Fitting a minibinder to a histidine-containing phosphotransfer protein

The site on this histidine-containing phosphotransfer protein from Salix posed a problem of mixed chemistry. Its helices presented valines, leucines and aromatic rings alongside lysines and a glutamate, so a binder had to cover a nonpolar surface while accommodating charged groups that prefer water. The effects reported here, like the structures, came from a prediction model and may not hold for real binding.

Target sequence: MKRNPNFVEEVVTLFYSDSARFIHNIEQAMISKPNIDYGKLDDYMHQFKGSSSSFGAKKVKKECSQFRECCSAGNIEGCIKTFRQLKLEHATLKRKLETYFQLVKQAGIAERR

Starting binder sequence: SEERELERELLRPLIMLQILERILKKAKRREENSDSDSSSDKSGAISFVESLIAIYFSKFIDLVDKLD

Predicted complex (target, then binder):
Amino acid sequence: MKRNPNFVEEVVTLFYSDSARFIHNIEQAMISKPNIDYGKLDDYMHQFKGSSSSFGAKKVKKECSQFRECCSAGNIEGCIKTFRQLKLEHATLKRKLETYFQLVKQAGIAERR
Amino acid sequence: SEERELERELLRPLIMLQILERILKKAKRREENSDSDSSSDKSGAISFVESLIAIYFSKFIDLVDKLD
């Protein structure tokens, strides 16, 4: 009767599902023609920042703030660089979480002597 | 040694989250087993536990993010 879902893993899964949608929407908005809509980019990143803040992803939140500054300045090069860094921090945290959960799962499955 | 200290720090919020989840599940089970006139969510206690869960979850994620 040990089928209780891992609460922490469920919350992590939801965050990464939502953030993947934010990343997709931002990518689509950045390739829109004829002009980039900085207002739309800022709105998506505002939501992403809020989600990251609530989750505790401080490095991702920091990149969201920096991206929003670039949006306010109309600095597309800064937006691109910051978004690339954001995706890196986002993926790095995901990998760290997956590694930690695997270690916990193995310890919970493996018998302790 | 710094990595081991961080791993130990990860245990505290993780353990607290396990305890808080158990408390929350117990409160919800009590709600199901209590008298029918108890239809108001005992929202103060459940809401407080949910707030604590949010705090400790954020601490847990912050610590994981610091891992090398």
């Amino acid at each position: 009767m040990k089928r209780n879902p891992n609460f922490v893993e469920e919350v992590v899964t939801l965050f990464y599902s939502d953030s993947a949608r934010f990343i997709h929407n931002i990518e689509q908005a950045m390739i829109s023609k004829p002009n980039i809509d900085y207002g739309k980019l800022d709105d998506y990143m505002h939501q992403f920042k809020g989600s990251s803040s609530s989750f505790g992803a401080k490095k991702v939140k920091k990149e969201c703030s920096q991206f929003r500054e670039c949006c306010s300045a109309g600095n597309i090069e800064g937006c691109i660089k910051t978004f690339r860094q954001l995706k890196l921090e986002h993926a790095t945290l995901k990998r760290k979480l997956e590694t930690y959960f695997q270690l916990v799962k193995q310890a919970g499955i493996a018998e302790r002597r | 040694s710094e990595e081991r200290e961080l791993e130990r720090e990860l245990l505290r919020p993780l353990i607290m989250l396990q305890i808080l989840e158990r408390i929350l599940k117990k409160a919800k089970r009590r709600e199901e087993n209590s008298d029918s006139d108890s239809s108001s969510d005992k929202s103060g206690a459940i809401s407080f536990v949910e707030s604590l869960i949010a705090i400790y979850f954020s601490k847990f994620i912050d610590l994981v993010d610091k891992l090398d």

The 68-residue binder met the target with two helices. From the first, L10, L14 and L17 covered target Y100 and V8. From the second, F57, F60, I61 and V64 lay across a nonpolar patch including target V8, V11, F55 and L97, while D62 and D65 faced target lysines. Each mutant was made from, and compared with, the best design up to that point, called the current lead. All changes were in the binder.

F57Y was predicted to weaken binding. The phenylalanine, in the second helix, had rested against target V8, V11 and F55, and with tyrosine the complex could not be modelled reliably. The added hydroxyl probably lacked room or a hydrogen-bonding partner among these nonpolar groups. The starting design remained the current lead.

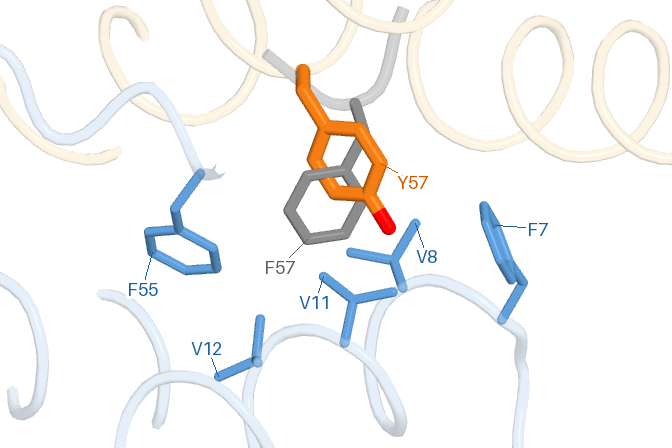
F57Y near target V8, V11 and F55, with the old side chain in gray, the new one in orange and target residues in blue. Only one of the repeated predictions is pictured each time, with dashes for its possible hydrogen bonds; only those that persist from model to model count as bonds in the text.

With D62W, predicted affinity rose. The aspartate, also in the second helix, had formed a salt bridge with target K58; tryptophan gave this up but still lay against the lysine, and binder L14 gained contact with target V104. Exposed salt bridges often contribute little because both charges are already well solvated, though that alone would not explain a gain. This mutant became the current lead.

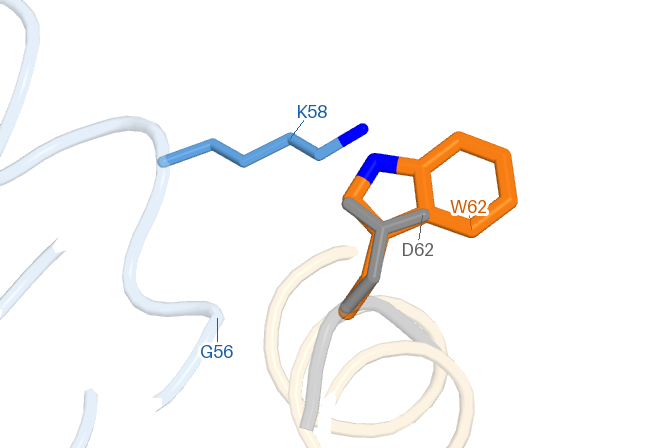
D62W beside target G56 and K58.

Repeated on this background, F57Y scored far below the current lead. The phenylalanine's contacts with target V8, V11 and F55 again gave way to an uncertain placement of the binder, reinforcing the inference that the hydroxyl did not suit this patch.

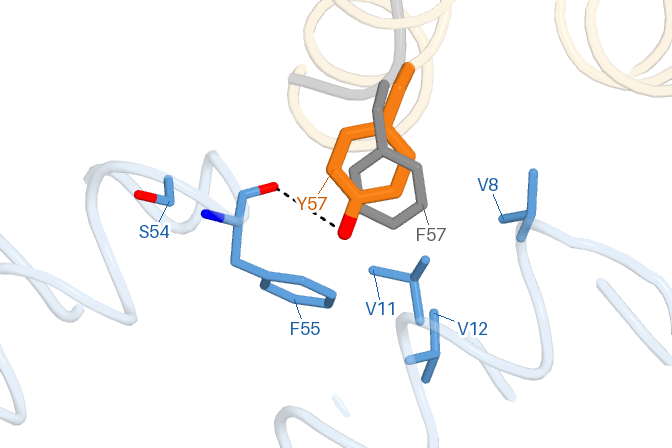
F57Y with target V8, V11, V12, S54 and F55.

L10K left computed binding about the same and was not kept. Both residues at this first-helix position touched target Y100 and made a hydrogen bond to it involving the backbone. Lysine's methylene chain could plausibly stand in for leucine while its charge stayed in water.

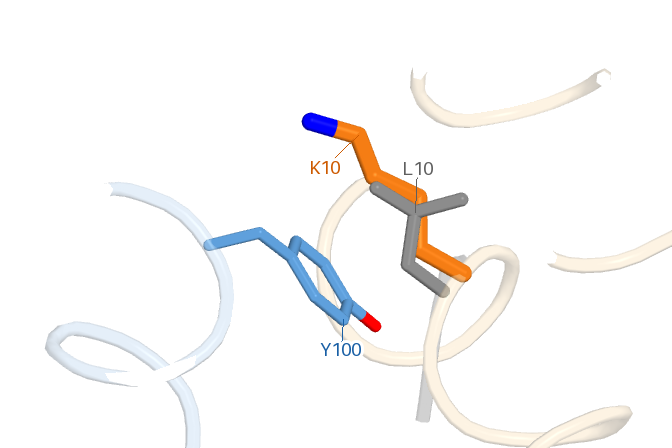
L10K next to target Y100.

Predicted affinity fell sharply with D65R. The aspartate, late in the second helix, had touched target K59 and L93 and held target K96 through both a salt bridge and a backbone hydrogen bond. The mutant gave no dependable model of the complex, probably because a long, positive side chain was repelled by the two lysines.

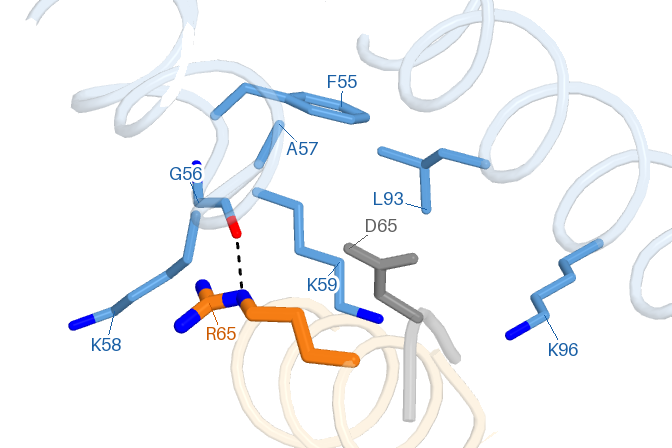
D65R among target K58, K59, L93 and K96.

F60W scored about level with the current lead and was set aside. Tryptophan preserved this second-helix position's contacts with target V8, Y100 and F101 and added target L97, but binder L14 lost target V104. There seemed to be room for a larger ring, without a net benefit.

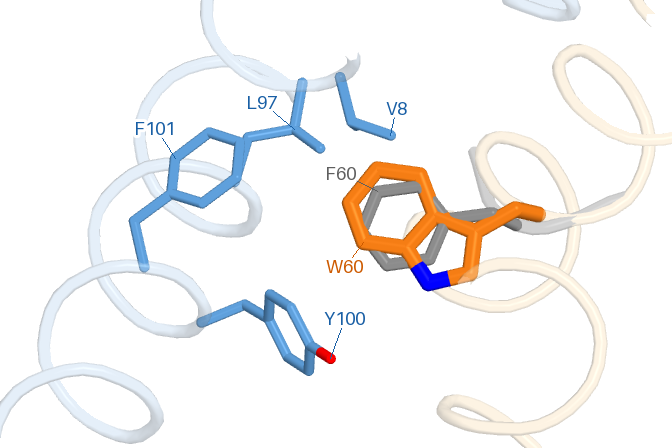
F60W with target V8, L97, Y100 and F101.

L10A was predicted to strengthen binding greatly. Alanine still touched target Y100, although the hydrogen bond at this position disappeared, as did the contact between binder L14 and that tyrosine. In exchange, binder E7 and L67 came to lie against the tyrosine, with E7 making a backbone hydrogen bond to it. A short side chain may have allowed a closer fit around the ring than either leucine or lysine. The current lead now carried L10A/D62W.

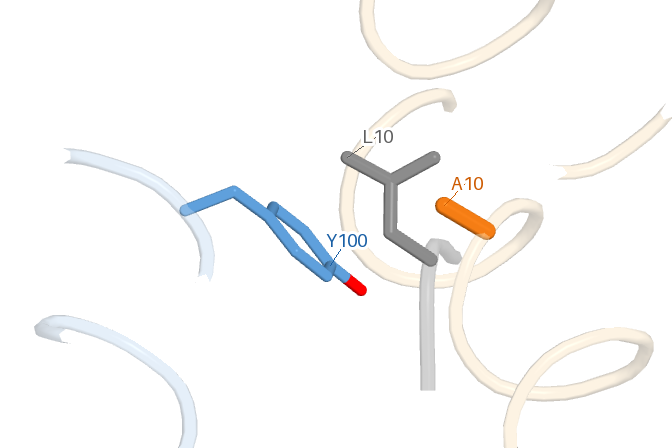
L10A next to target Y100.

Computed binding went up with E21G/D41A/S58P. In the first helix, glycine only grazed target F7, where glutamate had rested against it. In the second, position 41 had no lasting target contact in either form, and proline, like serine, brushed target S54, F55 and G56, now also reaching target S53. New salt bridges joined binder K25 to target E10 and binder D65 to target K59. These may have contributed, but no single change could be credited, and all three passed into the current lead.

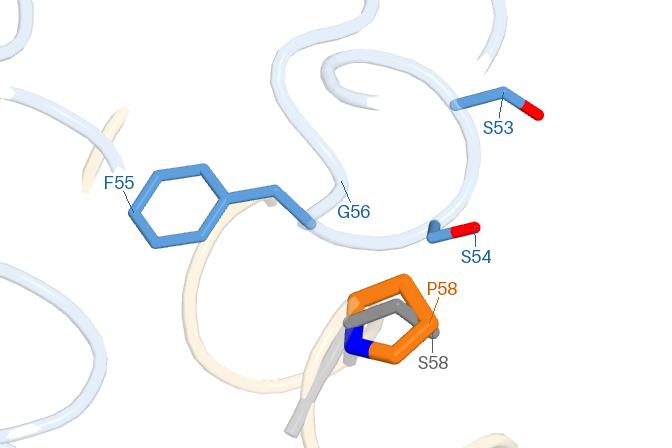
S58P near target S53, S54, F55 and G56.

W62Q made little difference to predicted affinity, so tryptophan stayed. It had been touching target K58 and K59; glutamine kept only the former, while binder L11 picked up target I109. The large ring thus appeared unnecessary, and the earlier gain may have owed more to removing aspartate than to adding tryptophan.

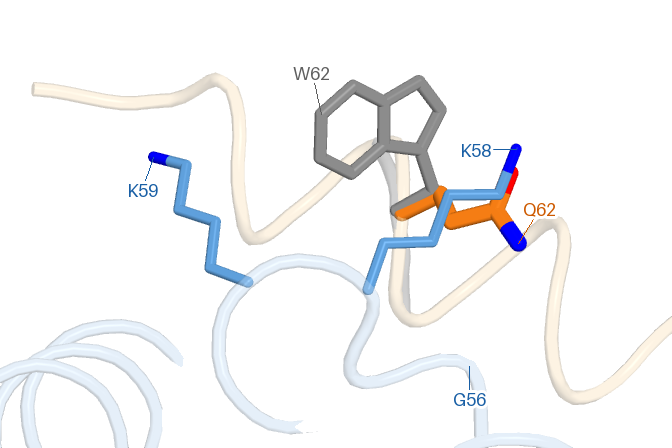
W62Q beside target G56, K58 and K59.

L14H was predicted to weaken binding severely. This first-helix leucine had spanned target V8 and V104, and with histidine the binder could not be placed with confidence. A polar imidazole was probably a poor replacement between two valines, which offer no side-chain hydrogen bonds.

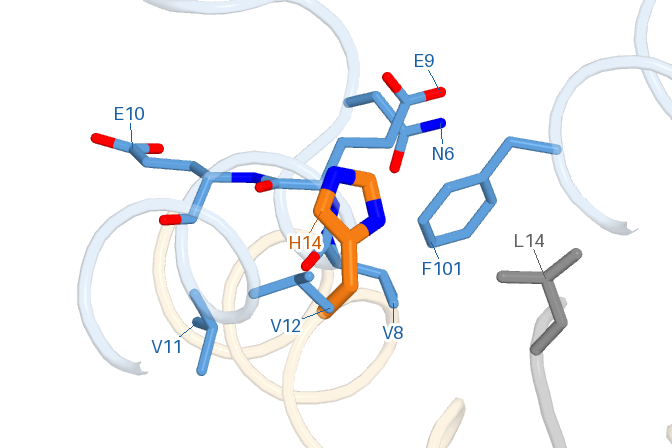
L14H laid onto the earlier design's pose, near target V8, V11, V12 and F101.

R29A had no clear effect on computed binding and was not adopted. Neither arginine nor alanine at this first-helix position kept in touch with the target, so there was presumably little to gain or lose.

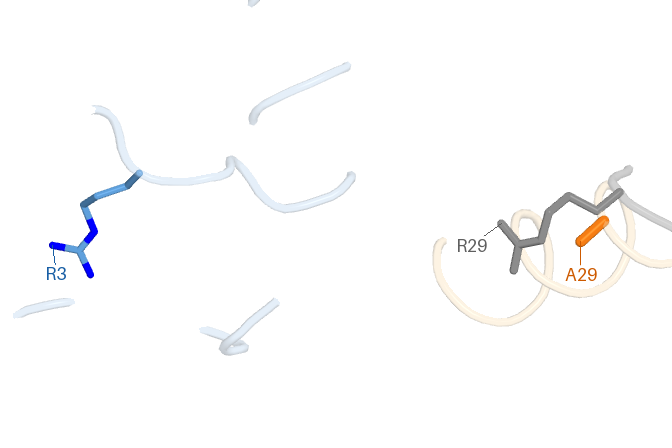
R29A with target R3.

With F57M, predicted affinity held roughly steady, and phenylalanine was retained. Methionine kept the contact with target V11 but lost those with target V8 and F55. Set beside the tyrosine mutants, this suggested that being nonpolar mattered more here than being aromatic.

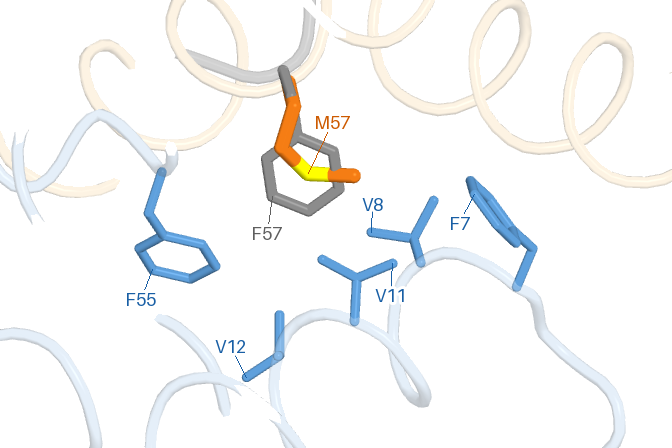
F57M with target F7, V8, V11 and F55.

L14H/I61V/L67M scored far below the current lead and yielded no trustworthy complex. Besides the contacts of L14, it put at stake those of I61 with target F55, G56, L93 and L97, and those of loop residue L67, which touched target Y100 and made a backbone hydrogen bond to target K96. Since L14H alone had caused a similar drop, the other two changes could not be judged.

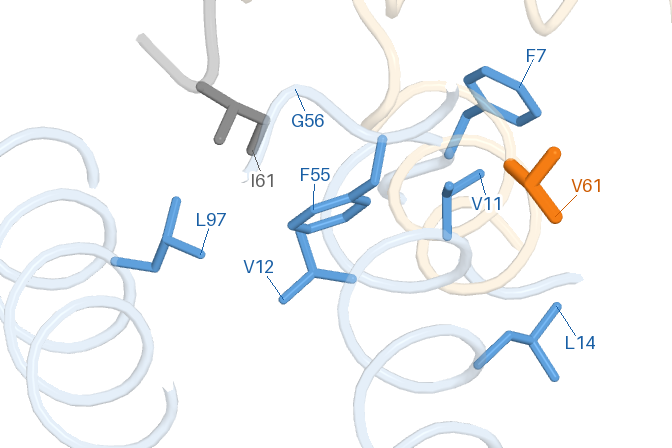
I61V laid onto the earlier design's pose, near target V11, F55, G56 and L97.

Computed binding also went down steeply with L14H/S36P/I61V, again without a reliable structure. S36, in the second helix, had made no persistent target contact. Proline can disturb a helix, and valine would fill less space than I61 against target F55 and L97, but the histidine was enough to account for the result.

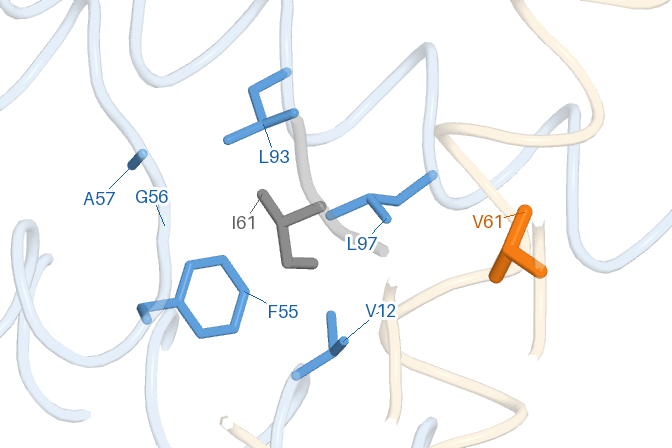
I61V laid onto the earlier design's pose, with target F55, G56, L93 and L97.

For L14G/F57Y/D68R, predicted affinity fell heavily, and the binding arrangement was unresolved. Glycine removed the side chain that had reached target V8 and V104, tyrosine brought its hydroxyl back to the nonpolar patch, and arginine replaced a terminal aspartate that had only skimmed target K96. F57Y had been harmful alone, but the share of each change remained unknown.

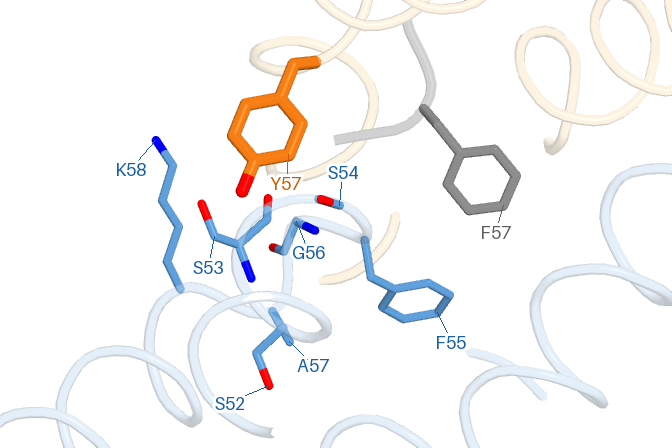
F57Y laid onto the earlier design's pose, near target S53, S54, F55 and G56.

L11F/R29E/I61T was predicted to weaken binding markedly, and no convincing complex emerged. In the first helix, L11 had made a backbone hydrogen bond to target Y100, whereas R29 had no stable contact. Threonine placed a hydroxyl where I61 had met target F55, L93 and L97. That polarity, or the bulk of phenylalanine at position 11, could have been responsible, but neither was tested separately.

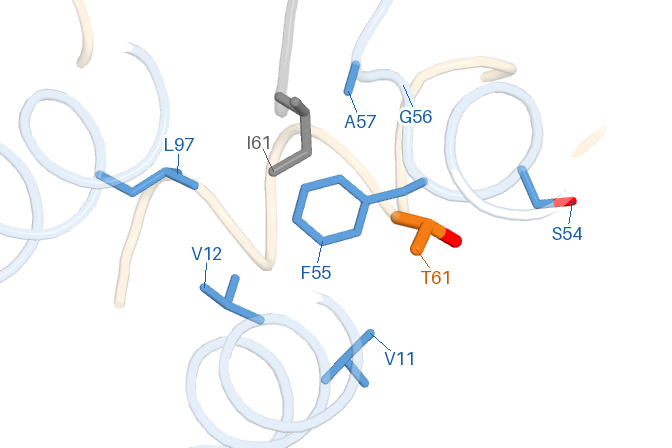
I61T laid onto the earlier design's pose, with target V11, F55, G56 and L97.

Q18E scored about the same as the current lead and was not carried forward. The first-helix glutamine had only glanced off target N6 and V8. Glutamate lay against target N6, F7 and V8 and hydrogen-bonded to the backbone of the latter two, while binder P58 settled onto target G56. The cost of stripping water from a carboxylate may have cancelled these added contacts.

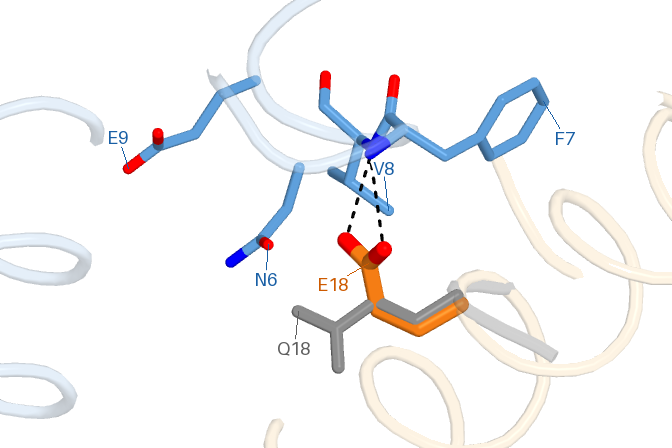
Q18E beside target N6, F7, V8 and E9.

I61L lowered predicted affinity. Leucine kept this second-helix position's contacts with target F55, G56 and L97 but lost target L93. Binder W62 also lost target K58, although binder Q18 gained target N6. Because the two side chains are isomers, the position of the branch probably mattered to the fit.

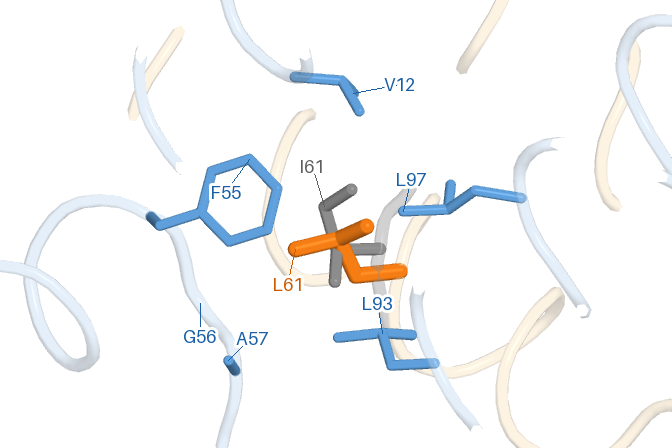
I61L with target F55, G56, L93 and L97.

The best design overall therefore carried L10A/E21G/D41A/S58P/D62W. It scored far above the starting binder, and its interface was modelled with confidence.

Final binder sequence: SEERELEREALRPLIMLQILGRILKKAKRREENSDSDSSSAKSGAISFVESLIAIYFPKFIWLVDKLD

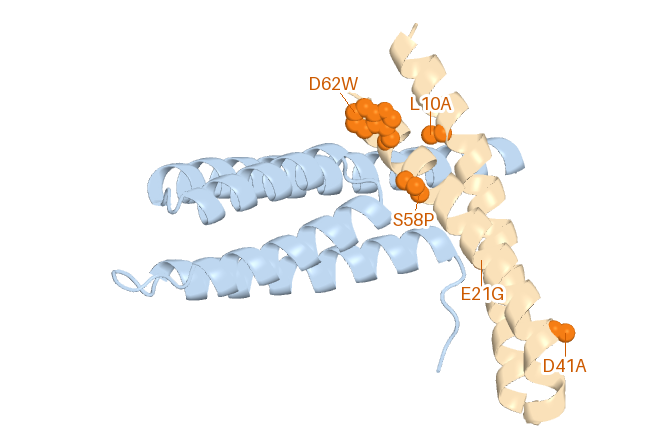
The final complex, with the target in pale blue, the binder in pale orange and side chains that differ from the start as orange spheres.

The predictions favored a nonpolar core on the binder: leucine at 14 against target V8 and V104, phenylalanine or methionine at 57 near target V11, an aromatic ring at 60, and isoleucine at 61 reaching target F55, L93 and L97. Around it, they favored a small residue at binder position 10 beside target Y100, aspartate at 65 facing target K59 and K96, and a neutral residue such as tryptophan or glutamine rather than aspartate at 62. E21G/D41A/S58P was supported only as a set. They disfavored histidine at 14, tyrosine at 57, leucine at 61 and arginine at 65, and the extra contacts from tryptophan at 60 or glutamate at 18 brought no expected gain in affinity.